Interviewer: The target is a DUF4926 domain-containing protein from Actinomycetes: MYVETATSLMTHHHIRLQVTGETVRPGDVIDFGGWGYTVVEVVDFSGGRKGLRFDTGEALIVDSADELSAVRAIERR

The starting design is a 79-residue minibinder: MPSRRLASQKEFIEAFVEDVVEAVQKRDEEETEKLVREFVRVFGEEEVKVFFERILSKLKEKGDEEAIEIIERIFRRVL

Predicted starting complex, target first:
């Protein structure tokens, strides 16, 4: 399934938010260059830097102060 | 505009190498070991030889024999 499942759509809603290396989570979809990149792993570097590994095998290295636009699935109550 | 661009896996590994080299040259063994363990966690053993060789190559270019000893000790401990 290359899209969200029907179950996920019924139990979650998506919000737009700004994230940093300190607040980004696996599952966040990062808007970079007009494309959405799903974070599969957050990797620790020195100095508080993080590597965001994407499901494409590519990565983005960010500072603790760097902000990125993201979309996050939030569980409905 | 963001100053960042996407990194290929090779470029991402090189960034790790540079971080390790910087940490060990500062003699921060705790941070160096943390970075080495993080690399092994993320990439597994299949990439470890290339990673180690690249670190050693950079340290030899800098002539930092003490850092080489530190890195060899850390890799023995992690693996």
């Amino acid at each position: 399934m290359y899209v969200e499942t029907a179950t996920s759509l019924m139990t979650h809603h998506h919000i737009r938010l700004q994230v940093t290396g300190e607040t980004v989570r696996p599952g966040d979809v990062i808007d970079f260059g007009g494309w959405g990149y799903t974070v599969v792993e957050v990797v620790d570097f020195s100095g508080g830097r993080k590597g965001l590994r994407f499901d494409t095998g590519e990565a983005l290295i960010v500072d603790s102060a760097d902000e990125l636009s993201a979309v996050r699935a939030i569980e409905r109550r | 505009m963001p100053s960042r661009r996407l990194a290929s896996q090779k470029e991402f590994i090189e960034a790790f190498v540079e971080d390790v080299v910087e940490a060990v040259q500062k003699r921060d063994e705790e941070e160096t070991e943390k970075l080495v363990r993080e690399f092994v966690r993320v990439f597994g053993e299949e990439e470890v030889k290339v990673f180690f060789e690249r670190i050693l190559s950079k340290l030899k270019e800098k002539g930092d024999e003490e850092a080489i000893e530190i890195i060899e000790r850390i890799f023995r401990r992690v693996l």

Where do they meet?

Designer: Mostly along the target's strands. The binder's opening loop lies against target Phe32, Tyr37, Ala59 and Leu60, while its first two helices cover target Val43 and Phe45. All structures and binding changes here are computed predictions, not observations.

Interviewer: Is the A7L variant predicted to outperform the starting design?

Designer: Yes, by a wide margin, and it becomes the running best. Ala7, in the binder's opening loop, makes a backbone hydrogen bond with target Ala59. Leucine keeps that bond and also reaches target Ile61. Covering that hydrophobic side chain probably explains much of the gain.

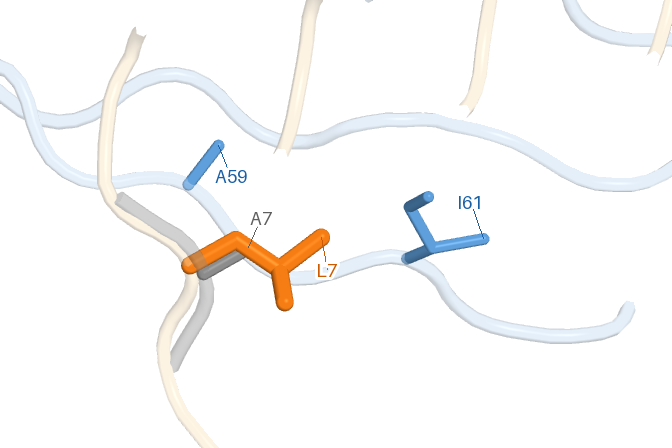
A7L beside target Ala59 and Ile61, with the old side chain gray, the new one orange and target residues blue. Throughout, dashed lines are the polar contacts of just the one model drawn; some don't hold up in repeat predictions, and the text doesn't count them.

Interviewer: Is L7Y with V42Y expected to improve on the running best?

Designer: No, it is a predicted step backward. Binder Tyr7 keeps leucine's contacts. In the second helix, binder Tyr42 still meets target Glu41 and Val43 but loses Arg53, while neighbouring binder Arg41 loses its salt bridge to target Glu41 and its hydrogen bond to the target backbone. That suggests crowding at position 42, though neither swap is isolated.

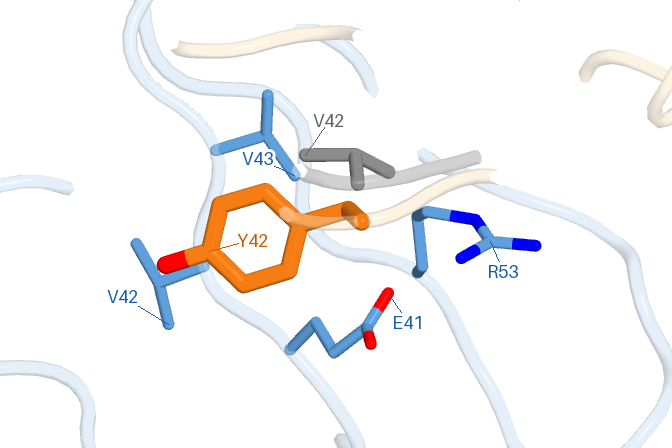
V42Y with target Glu41, Val42, Val43 and Arg53.

Interviewer: Is F12Y with F16M a favourable change?

Designer: No, it is modelled as strongly unfavourable. Both sit in the first helix, where binder Phe12 nestles among target Val43, Phe45, Gly51, Arg53, Ala59 and Ile61. Tyrosine loses target Val43, perhaps because its hydroxyl is hard to accommodate. Binder Met16 retains contact with target Val43 and Phe45, but without a flat aromatic face. Either swap could be responsible.

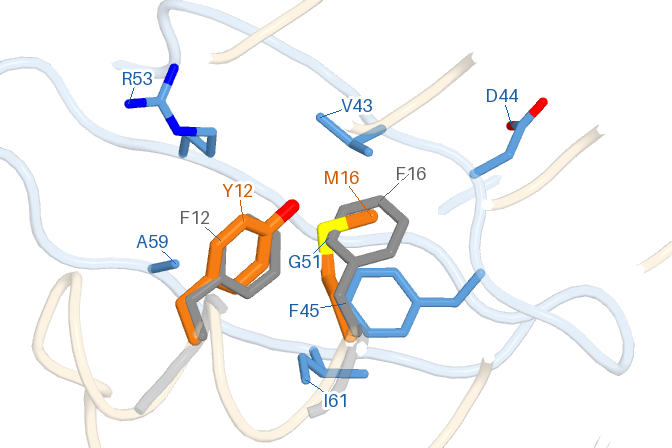
F12Y and F16M among target residues including Val43, Phe45, Arg53 and Ile61.

Interviewer: Does F12K with D19S enhance binding?

Designer: No, predicted binding falls sharply. The variant cannot be placed reliably on the target, so its new contacts are unknown. Lysine puts a charge where binder Phe12 fills a largely hydrophobic site. Serine cannot reproduce the salt bridge from binder Asp19, in the first helix, to target Arg49, and may also forfeit its hydrogen bonds with target Ser46.

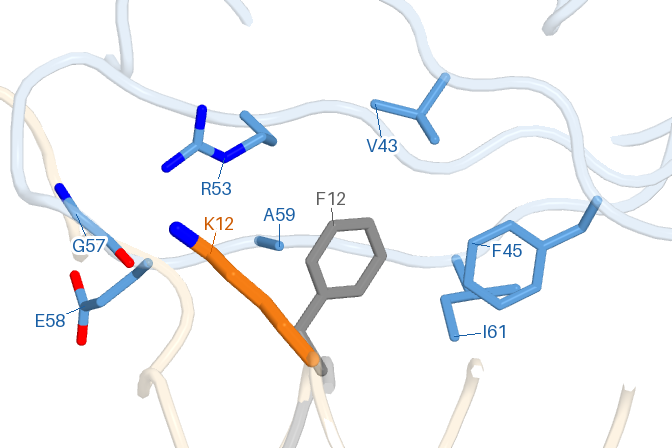
F12K laid onto the earlier design's pose, near target Val43, Phe45, Arg53 and Ile61.

Interviewer: Tighter or looser after E38R?

Designer: Much looser, in the prediction. Binder Glu38, in the second helix, sits near the like charge of target Asp44, so arginine looks attractive. It keeps the contacts with target Val43 and Asp44, including the hydrogen bond. However, binder Leu35, Arg41 and Val42 each lose a contact, suggesting that arginine unsettles how the helix lies on the target.

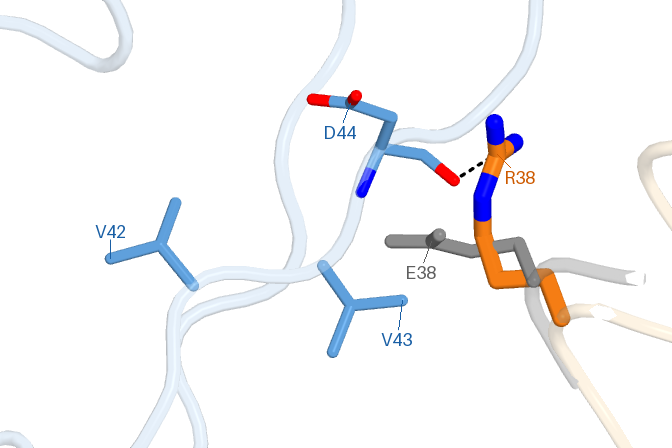
E38R beside target Val42, Val43 and Asp44.

Interviewer: Is it fair to say V42W outperforms the running best?

Designer: No, it is predicted to underperform badly. Tryptophan keeps valine's contacts with target Glu41 and Val43 but loses Arg53, and binder Arg41 again gives up its salt bridge and hydrogen bond. With this swap isolated, the case is stronger that a bulky ring here disturbs its neighbour.

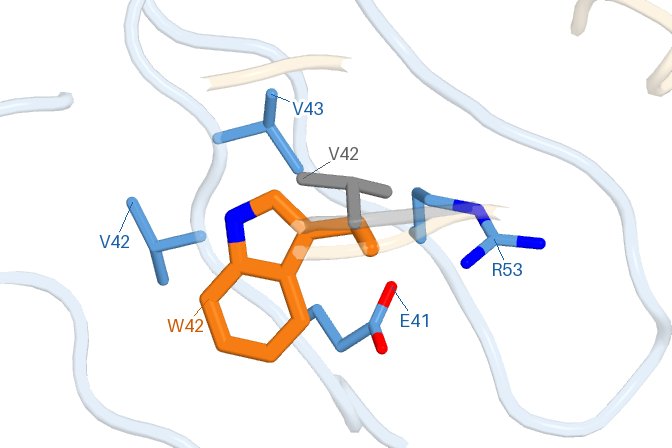
V42W with target Glu41, Val42, Val43 and Arg53.

Interviewer: Is R4I with F43L predicted to be an improvement?

Designer: Yes, and both swaps join A7L in the running best. In the opening loop, binder Arg4 forms salt bridges with target Asp63 and Asp66. Isoleucine trades these for packing against target Phe32, Leu60, Val62 and Asp66, a mostly hydrophobic patch. Binder Phe43, in a later loop, only grazes target Arg53, and leucine makes no lasting contact. Position 4 is the likelier contributor, but the pair leaves that unproven.

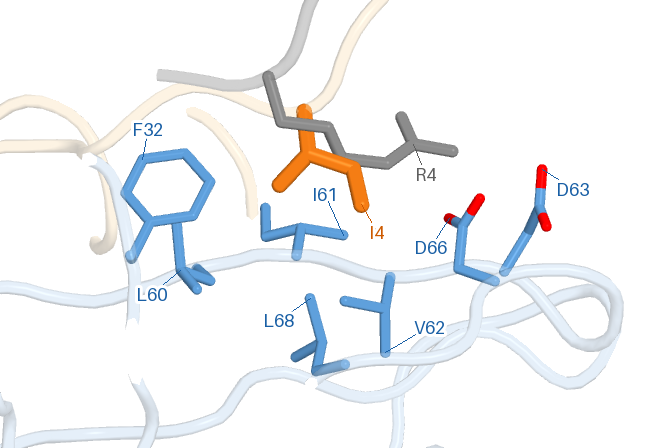
R4I near target Phe32, Leu60, Val62, Asp63 and Asp66.

Interviewer: Would you call I4V with L7Y favourable?

Designer: Neutral, by the prediction, so neither is kept. Binder Val4 touches the same target residues as isoleucine, and binder Tyr7 preserves the backbone bond to target Ala59 and the packing against Ile61. Both loop positions seem to allow some variation in size.

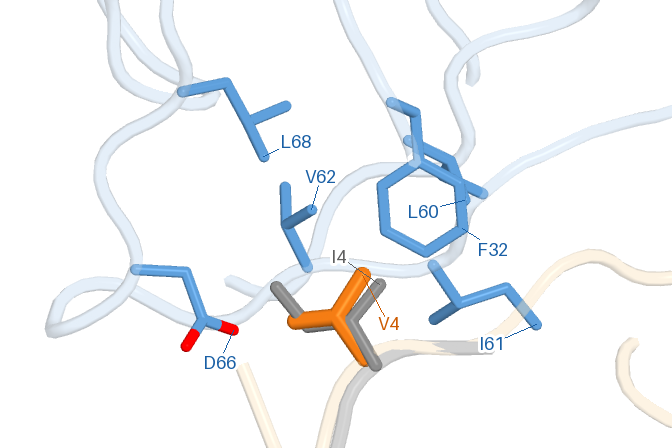
I4V near target Phe32, Leu60, Val62 and Asp66.

Interviewer: Does L7K with E31I enhance binding?

Designer: No, computed binding is essentially unaltered, and the running best stands. Binder Lys7 keeps leucine's contacts with target Ala59 and Ile61, plausibly using the hydrocarbon part of its side chain for packing. In the second helix, binder Glu31 rests against target Ser46, which isoleucine only brushes.

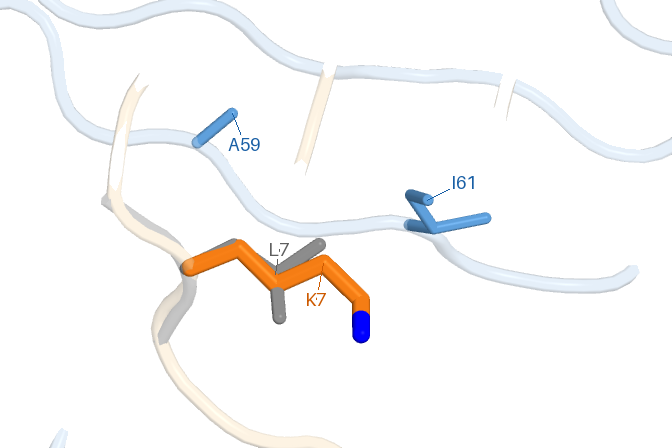
L7K beside target Ala59 and Ile61.

Interviewer: Tighter or looser after S57A?

Designer: Neither, really, in the prediction, so serine stays. This position in the binder's third helix makes no sustained contact with the target, with or without the hydroxyl.

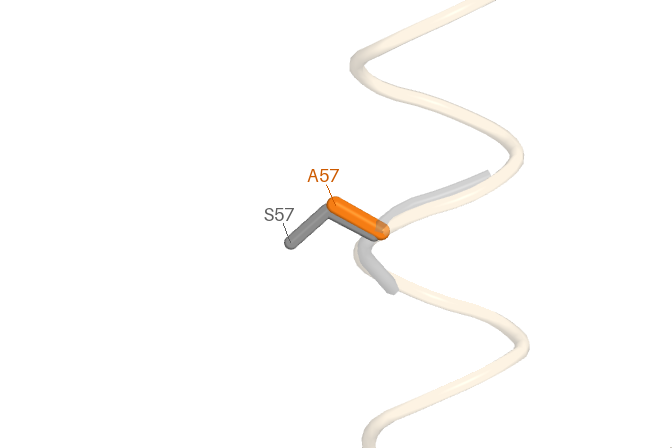
S57A, with no target residue close enough to draw.

Interviewer: Does the variant with L6F and V42F outperform the running best?

Designer: No, it is expected to underperform. Binder Leu6, in the opening loop, lies against target Tyr37, Phe54, Glu58 and Leu60. Phenylalanine adds target Phe32, but binder Ile4 loses target Val62 and Asp66. Binder Phe42 meanwhile loses target Arg53, as the other rings there do. Extra bulk at either position could be the cause.

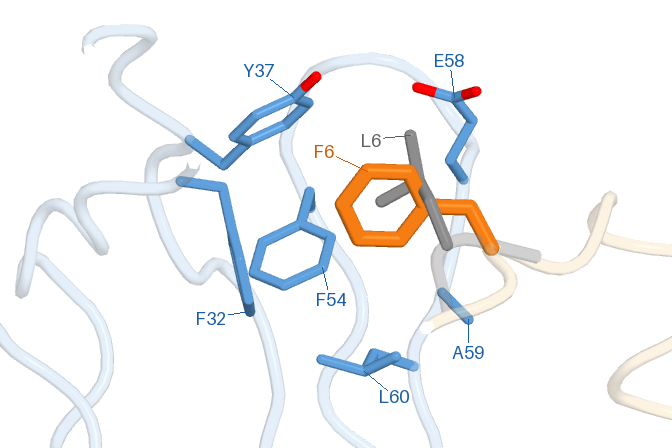
L6F among target Phe32, Tyr37, Phe54, Glu58 and Leu60.

Interviewer: Is Q9G with G44S an improvement on the running best?

Designer: Yes, a predicted improvement, and both are carried forward. Binder position 9, in the first helix, keeps its backbone bond with target Gly57, while loop position 44 has no steady contact either way. Elsewhere, binder Ala15 gains target Phe45, and binder Phe39 gains target Val43 and Phe45, although binder Glu31 and Val42 lose some packing. The helices may settle differently, but the swapped residues' own contacts don't explain the gain.

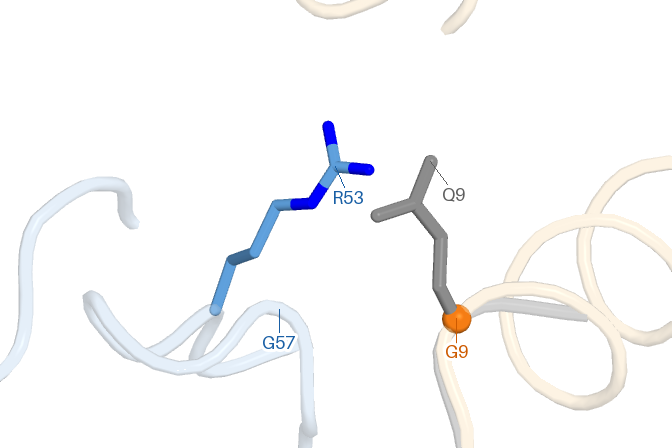
Q9G with target Arg53 and Gly57.

Interviewer: Is M1S a favourable change?

Designer: It is modelled as neither favourable nor harmful, and is not kept. At the tip of the binder's opening loop, neither methionine nor serine stays in touch with the target.

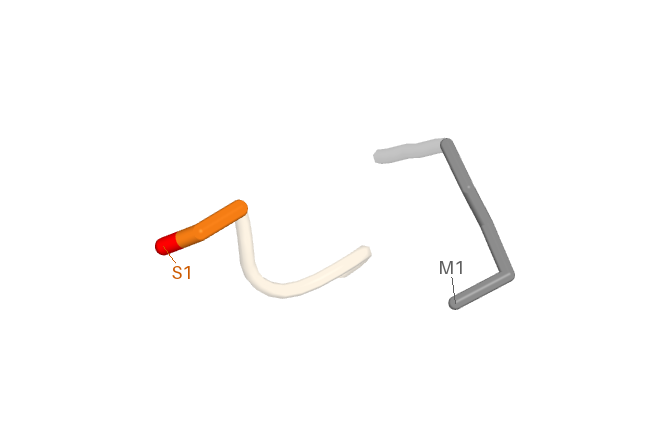
M1S, with the old binder laid onto the new pose and no target residue near enough to draw.

Interviewer: Does I4G with F39I enhance binding?

Designer: No, it reduces predicted binding. Without a side chain, binder Gly4 only skims target Phe32 and Leu60. In the second helix, binder Ile39 fails to maintain phenylalanine's contacts with target Val43 and Phe45. Both swaps remove hydrophobic packing, and their shares of the loss cannot be separated.

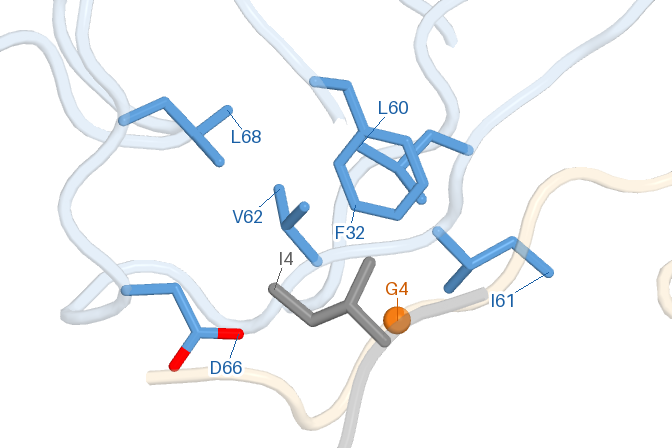
I4G near target Phe32, Leu60, Val62 and Asp66.

Interviewer: Tighter or looser after L6I with R41Y?

Designer: Looser, as modelled. Binder Ile6, which branches closer to the backbone than leucine, gains target Phe32 but loses Phe54 and Leu60. In the second helix, binder Tyr41 hardly reaches target Glu41, giving up arginine's salt bridge and its hydrogen bond to the backbone of target Val42. Shape and charge may both matter.

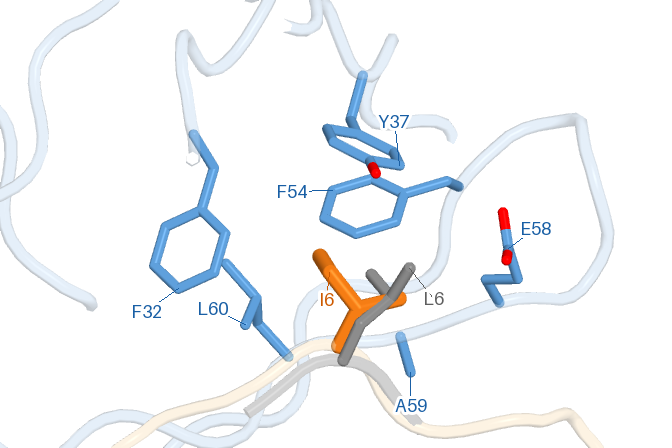
L6I among target Phe32, Tyr37, Phe54, Glu58 and Leu60.

Interviewer: Does E46R with F52Y outperform the running best?

Designer: No, predicted performance is on par, so neither is kept. Both positions lie in the binder's third helix and lack lasting target contact before and after, which probably explains why a reversed charge and an added hydroxyl matter so little.

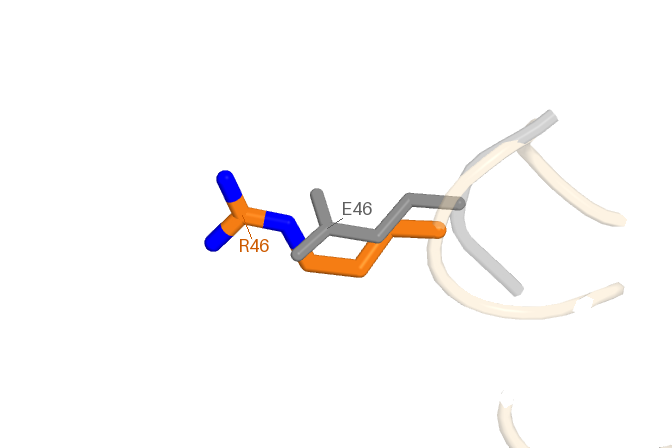
E46R, with no target residue close enough to draw.

Interviewer: Which design comes out best overall?

Designer: The one carrying R4I, A7L, Q9G, F43L and G44S. It is predicted to bind far better than the start, with a confidently modelled interface: MPSIRLLSGKEFIEAFVEDVVEAVQKRDEEETEKLVREFVRVLSEEEVKVFFERILSKLKEKGDEEAIEIIERIFRRVL

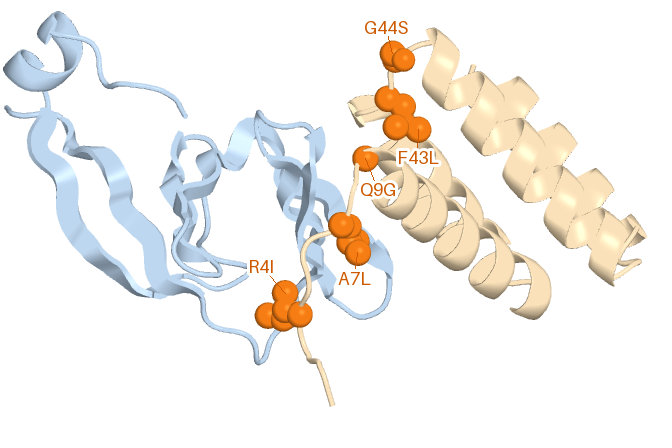
The whole final complex, with the target pale blue, the binder pale orange and side chains that differ from the start as orange spheres.

Interviewer: What does this target want from a binder?

Designer: The predictions favour hydrophobic coverage of two patches, edged by polar bonds. In the binder's opening loop, position 4 suits isoleucine or valine against target Phe32 and Leu60, and position 6 suits leucine against target Tyr37 and Phe54. Position 7 pairs its backbone with target Ala59 and benefits from a side chain long enough to reach target Ile61. Leucine has the clearest support, with tyrosine and lysine tolerated in paired swaps.

On the helices, the favoured design gathers binder Phe12, Phe16 and Phe39 around target Val43 and Phe45. Binder Asp19 pairs with target Arg49, binder Arg41 with target Glu41, and binder Glu38 bonds to the backbone of target Asp44. Binder Gly9 and Ser44 are supported only as a pair.

The predictions argue against aromatic bulk at binder position 42 and arginine at 38. With less certainty, because those swaps come in pairs, they also discourage adding polarity at 12, removing the charges at 19 and 41, or stripping away hydrophobic packing at 4 and 39.